Designing a minibinder for FliW

The target is the flagellar assembly factor FliW from Sediminibacillus, or possibly one domain of it. Its site combines loops, short helices and strands, with both hydrophobic and charged side chains. The binder has 94 residues. All structures and binding outcomes here come from computation rather than measurement.

Target sequence: MKIQTKYIGSVEVDQNETIEFPQGIPGFNAEREFILLDFPENPVFQIMQSVKNQQLAFIVTNPFHFRSDYDIDLDRSLVETLEIQQEGDVVILSILSLKDPFEKSTMNLQAPIVVNMTKRKGKQFITNKKDYSTREPLIAAASSKEKED

Starting binder: MKIKEKEKKPPFFILYKIGKSSVVLMLAYTKKGEIQAVIYSKEGQESAKNEEELEKVAKEIKEYYNLSEKSFEKLKKEFLKEFKEFKEEFEKEQ

Predicted starting complex, target first:
Amino acid sequence: MKIQTKYIGSVEVDQNETIEFPQGIPGFNAEREFILLDFPENPVFQIMQSVKNQQLAFIVTNPFHFRSDYDIDLDRSLVETLEIQQEGDVVILSILSLKDPFEKSTMNLQAPIVVNMTKRKGKQFITNKKDYSTREPLIAAASSKEKED
Amino acid sequence: MKIKEKEKKPPFFILYKIGKSSVVLMLAYTKKGEIQAVIYSKEGQESAKNEEELEKVAKEIKEYYNLSEKSFEKLKKEFLKEFKEFKEEFEKEQ
């Protein structure tokens, strides 16, 4: 099927690649179908695009790339809702807010998106561990060097 | 259920301060295991898959920030050094 996207135009996708959000996303409860798309020329970011709403897309990333000690524990209710059968089913995504200059960009570590990639079901989950921020600085958490000219 | 990250080489960032401005070099792997550089400047995002493309981006940065030849050559040398070191580290993990 062909969908219209916010950032990369019209994209041909297979319907079995869509991810169901049975409860939508907070603030967007009517949006129940999303697709993960590659970010152009950037292997670290992805686009989580609403299938039905061209204007609704989130830029996302794997938070463990930036915080290897990221502590997330899925409760039983979430595991049952997403039909998770094993740890290998699960992908964790953090929503990004990209800024100019880029080093001011942030990620939401408090409310990650949890996806069962086998059953293709997802939910935005609010972690109750640690004081994670919804606006965690992206670069300060990553492997980095700082140089002056 | 605790979720653990499987081992993968994380992206690596180098922040270059240029006066009151900045350029960020991000080095990462594609899903196919290929190295890619992403460069953030005041003109936006650019990418490079190899040293030749990275040199071209460095030349664009020179123009964007009106760098002296000395500053440009230093920046280019640093880009290439970091790219090569990151690529060598990945090859060791193969």

Substitutions are always in the binder, and each trial is compared with the current lead, initially the starting design.

Problem 1. Binder loop residue E5 hydrogen-bonds to target N62 and rests against F64. What does E5->N do?

Solution. It outperforms the starting design in silico and becomes the current lead. N5 keeps F64 and trades N62 for a hydrogen bond to the backbone of target S68, while binder E7 gains hydrogen bonds to target H65. The shorter, neutral amide may seat this loop better.

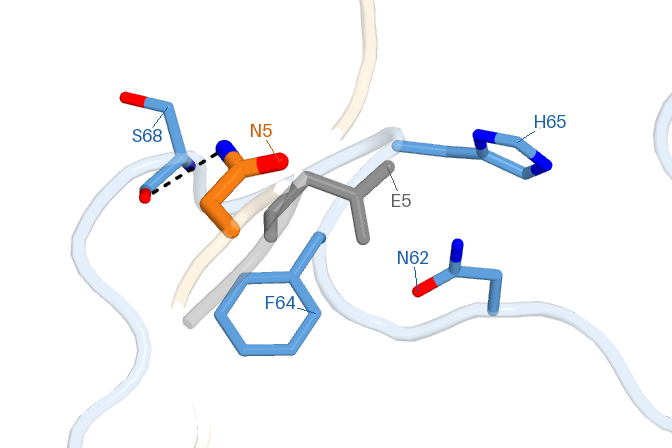
E5->N near target N62, F64, H65 and S68, with the old side chain gray, the new one orange and target residues blue. In every panel, a dashed line is a polar contact in that particular model; a bond that most other predictions lack is treated as absent in the text.

Problem 2. L15, in the binder's first strand, touches target E103 and pairs with the K145 backbone. How does L15->M fare?

Solution. The two are level in silico, so leucine stays. Methionine keeps these contacts and adds target S144. Backbone pairing probably accommodates either hydrophobic side chain.

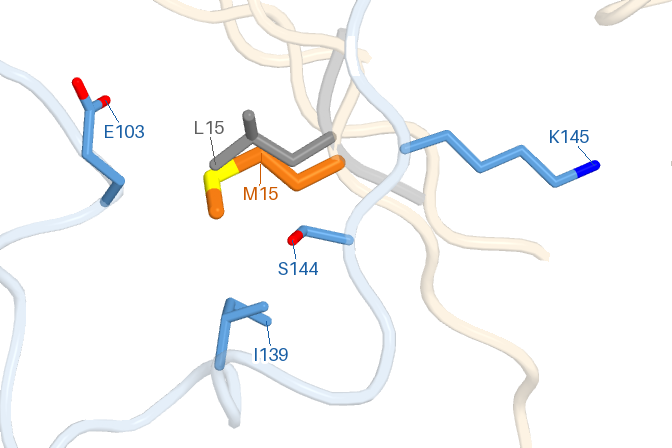
L15->M near target E103, I139, S144 and K145.

Problem 3. Binder M1 makes backbone hydrogen bonds with target D73 and L74 and lies against I84 and Q86. N5 holds target F64 and S68, the binder's own S68 has no steady partner, and helical S71 grazes target D149. What follows from M1->N/N5->I/S68->H/S71->H?

Solution. The variant underperforms heavily in silico. H71 hydrogen-bonds to target D149, but N1, I5 and H68 lack stable contacts, and binder I3 loses target I72. A loosened N-terminus is the likely cost.

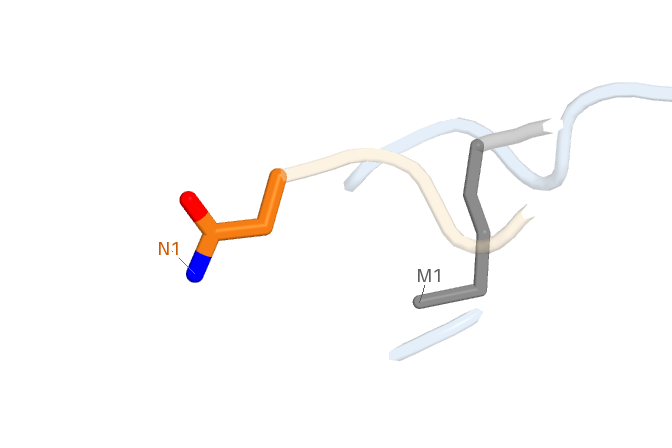
M1->N, with the old binder overlaid on the new pose and no target residue near enough to draw.

Problem 4. In the binder's opening loop, the K2 backbone bonds to target D73, K6 touches E87, and P11 touches V44 and H65. Helical E82 brushes target K145. What about K2->Y/K6->R/P11->M/E82->P?

Solution. This set underperforms in silico. Y2 hydrogen-bonds to target D71, R6 forms a salt bridge with E87, and M11 adds F66. However, binder K2's former bond to D73 and K4's hold on E87 disappear, and P82 has no steady contact. Proline may also disturb the helix.

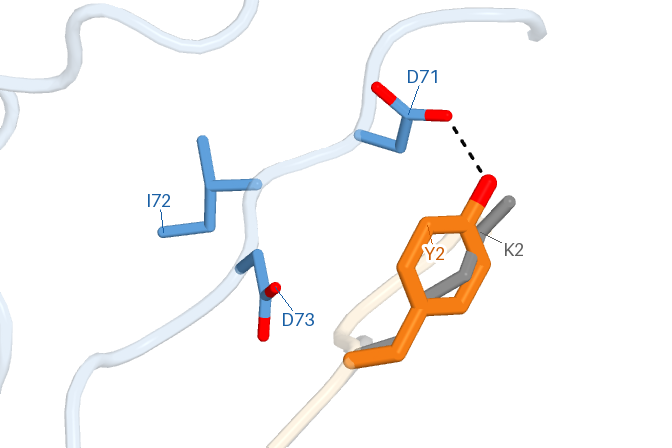
K2->Y near target D71, I72 and D73.

Problem 5. On the binder's strands, F13 rests on target F66, I18 has no steady partner, S22 hydrogen-bonds to E103, and Y40 bonds to N42 while touching F102. How does F13->I/I18->L/S22->Q/Y40->F compare?

Solution. It outperforms the current lead in silico, and all four substitutions carry forward. I13 keeps target F66, L18 grazes K147, Q22 lies against E103, and F40 meets F45 and F102. Binder M26 also reaches F66. Closer hydrophobic packing on these aromatic rings is plausible, though no single substitution can be credited.

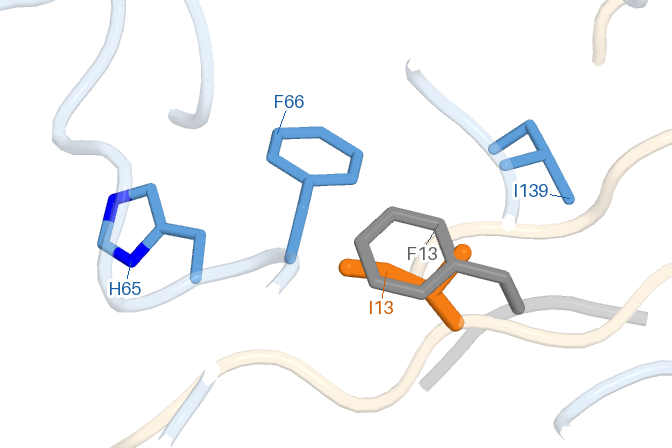
F13->I near target H65, F66 and I139.

Problem 6. Binder M1 and K2 hold the target backbone around D73, Q22 touches E103, and loop residue K31 forms a salt bridge with D38. What happens with M1->H/K2->L/Q22->D/K31->Y?

Solution. In silico it underperforms severely, with no reliable binding mode. Removing K31's charge and placing aspartate near acidic target E103 could both hurt, but the cause is unresolved.

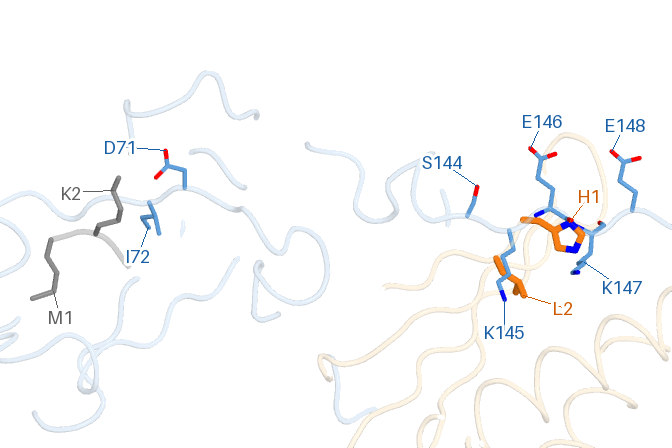
M1->H/K2->L overlaid on the earlier pose, with target D71, I72 and S144 through E148.

Problem 7. T30, in the binder's second strand, only skims target P43. What is the effect of T30->I?

Solution. It underperforms by a wide margin in silico, and the binder cannot be placed confidently. So light a contact does not explain this. Threonine may support the binder's own structure.

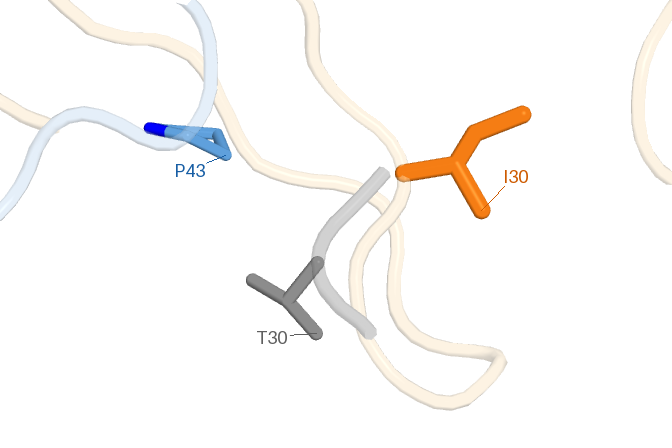
T30->I overlaid on the earlier pose, near target P43.

Problem 8. Binder loop residue E7 touches target F64 and bonds to H65. On the strands, Y16 touches target K147, Q36 hydrogen-bonds to E41, and Q45 to P40 and N42. How does E7->Y/Y16->L/Q36->P/Q45->M do?

Solution. The combination underperforms sharply in silico, leaving its placement uncertain. It removes both amides that bond to the target loop, and proline may disrupt the third strand.

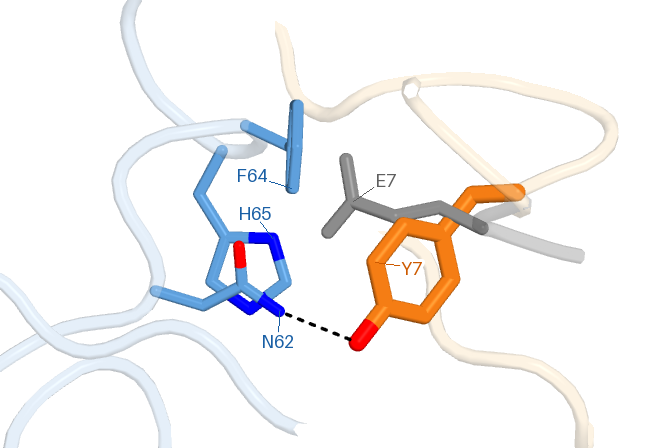
E7->Y near target N62, F64 and H65.

Problem 9. Binder T30 lies at the edge of target P43. What does T30->V do?

Solution. Valine also underperforms greatly in silico, without a dependable pose. It nearly matches threonine in shape, so the hydroxyl probably matters, although the interface contacts do not show why.

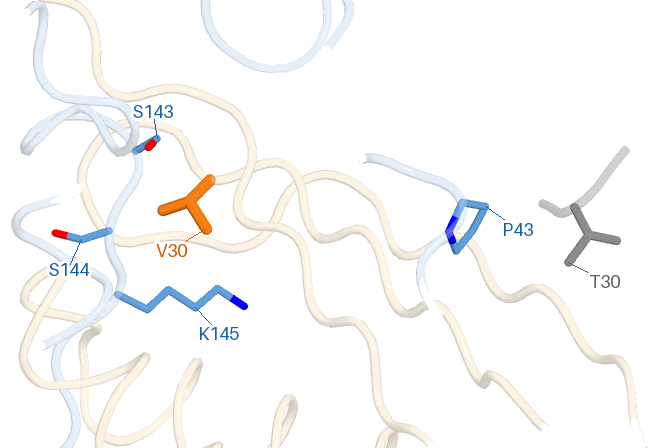
T30->V overlaid on the earlier pose, with target P43, S143, S144 and K145.

Problem 10. Binder M1 lies against target L74, I84 and Q86, E7 against F64 and H65, Q22 against E103, and F40 against F45 and F102. What results from M1->Y/E7->Y/Q22->H/F40->V?

Solution. It markedly underperforms the current lead in silico. Y1 finds target V79 and the Q85 backbone, but Y7 disengages, H22 only grazes E103 and E146, and V40 loses F45. Binder M26 also leaves F66. Thinner aromatic packing and a looser loop likely outweigh the additions.

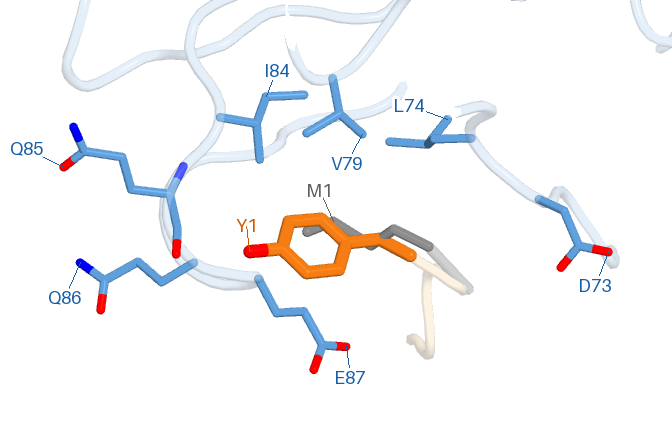
M1->Y near target L74, V79, I84, Q85 and Q86.

Problem 11. Binder M1 sits by target L74 and I84, strand residue K17 pairs with the K147 backbone, Q22 touches E103, and T30 skims P43. How does M1->Y/K17->W/Q22->Y/T30->E fare?

Solution. No trustworthy pose emerges, and it underperforms badly in silico. Given the single substitutions at T30, losing threonine might be enough, though the new aromatic rings may contribute.

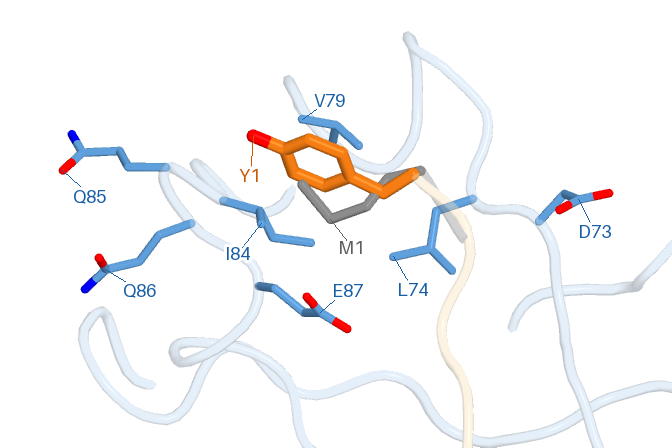
M1->Y near target D73, L74, I84 and Q86.

Problem 12. Binder loop residue P10 has no steady target contact. What does P10->L change?

Solution. Leucine underperforms proline in silico. It reaches target H65, but binder K2, K4 and N5 lose hydrogen bonds to target D73, E87 and S68. Proline's rigidity may keep the preceding segment aligned.

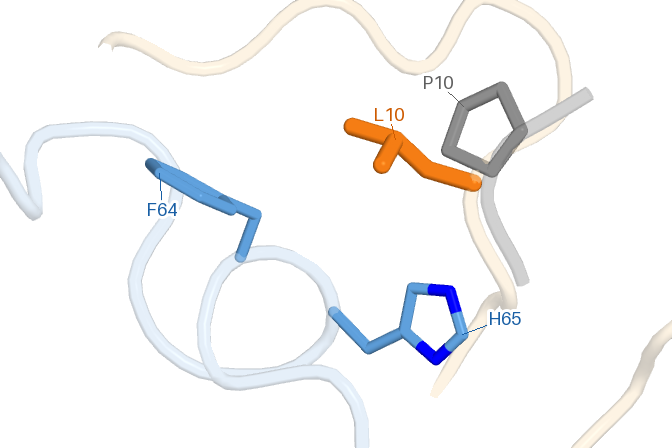
P10->L near target F64 and H65.

Problem 13. Binder L15 touches target I139 and pairs with K145, Y29 grazes P43, K31 forms a salt bridge with D38, and S47, in the fourth strand, hydrogen-bonds to E41. What about L15->M/Y29->W/K31->R/S47->E?

Solution. In silico, the variant underperforms. M15, W29 and R31 preserve the old contacts, whereas E47 replaces a hydrogen bond with a negative charge beside target E41. Repulsion is the likeliest explanation, though this substitution is not tested alone.

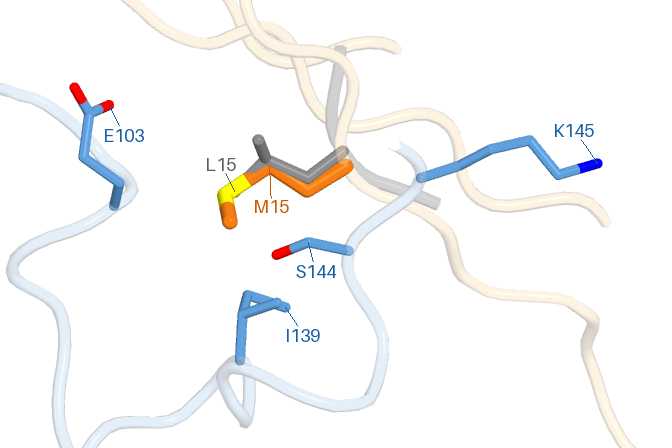
L15->M near target E103, I139, S144 and K145.

Problem 14. Binder P11 touches target H65, I13 touches F66, strand residue V38 touches N42, and S71 hydrogen-bonds to D149. How does P11->A/I13->A/V38->A/S71->W compare?

Solution. It underperforms substantially in silico. The alanines keep their partners, but W71 trades target D149 for K147 and E148, and binder E7 loses its F64 contact and a bond to H65. The smaller side chains probably fill the interface less well.

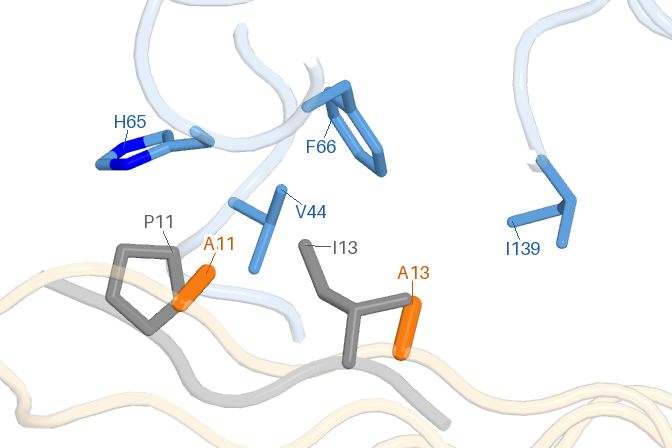
P11->A/I13->A near target V44, H65, F66 and I139.

Problem 15. Binder I13 rests on target F66, K17 pairs with the K147 backbone, Q36 bonds to E41, and helical E78 forms a salt bridge with K147. What follows from I13->P/K17->R/Q36->L/E78->R?

Solution. The set underperforms by far in silico. P13 keeps target F66 and adds I139, but R17 loses the backbone pairing, L36 cannot hydrogen-bond through its side chain, and R78 disengages. Proline in a strand and a reversed charge near target K147 are both plausible costs.

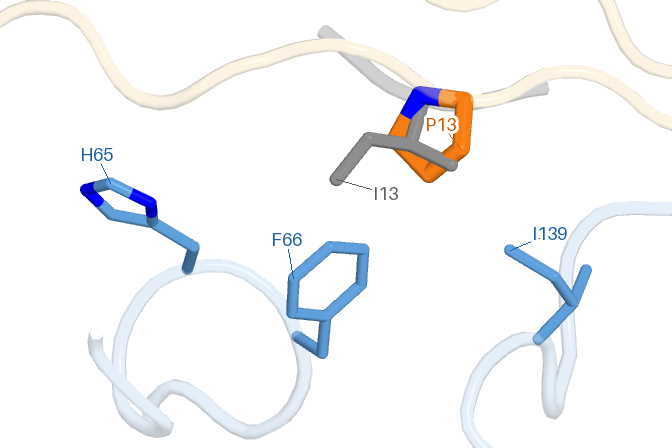
I13->P near target H65, F66 and I139.

Problem 16. Binder P11 touches target H65, loop residue K42 grazes D100, and E78 and E82 form salt bridges with K147 and K145. What does P11->K/K42->Y/E78->K/E82->N do?

Solution. It strongly underperforms in silico. The binder shifts, none of the new residues makes steady contact, and I13 leaves target F66. Losing the acidic face opposite the target's lysines probably contributes.

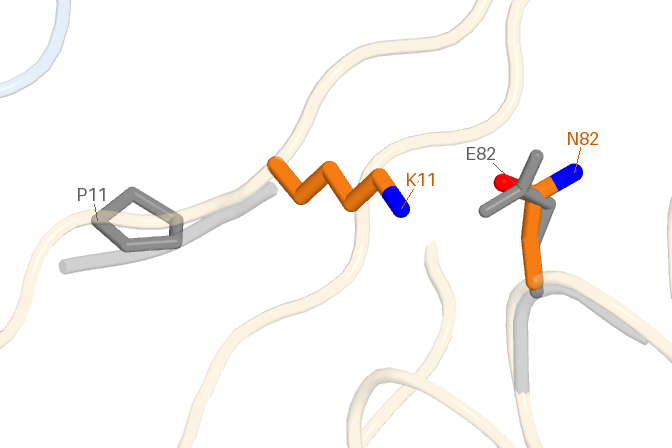
P11->K/E82->N, with the old binder overlaid on the new pose and no target residue near enough to draw.

The best design comes from trial 5 and carries E5->N/F13->I/I18->L/S22->Q/Y40->F. It far outperforms the start in silico, with a confidently predicted interface.

Final binder: MKIKNKEKKPPFIILYKLGKSQVVLMLAYTKKGEIQAVIFSKEGQESAKNEEELEKVAKEIKEYYNLSEKSFEKLKKEFLKEFKEFKEEFEKEQ

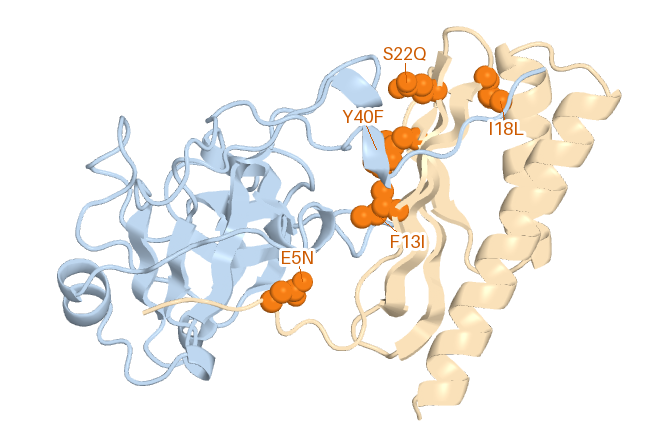
The final complex, with the target pale blue, the binder pale orange and side chains that differ from the start as orange spheres.

The predictions favor an extended binder N-terminus, with hydrophobic M1 and I3 against target L74 and its neighbors, a short amide at position 5, and E7 beside target H65. They favor hydrophobic binder residues I13, V24, M26 and F40 over target F45, F66 and F102, with leucine or methionine at 15 in the strand pairing with target K145 and K147. Polar binder residues Q36, Q45 and S47 suit the target loop around E41, a positive charge at 31 suits target D38, and acidic E78 and E82 suit the target's lysines. Several of these preferences rest on combined substitutions.

The clearest things to avoid are replacing binder T30 or P10, despite their scant target contact. The predictions also argue, less directly, against new prolines in strands or helices, like charges opposite target E41 or K147, and added contacts that cost existing backbone hydrogen bonds.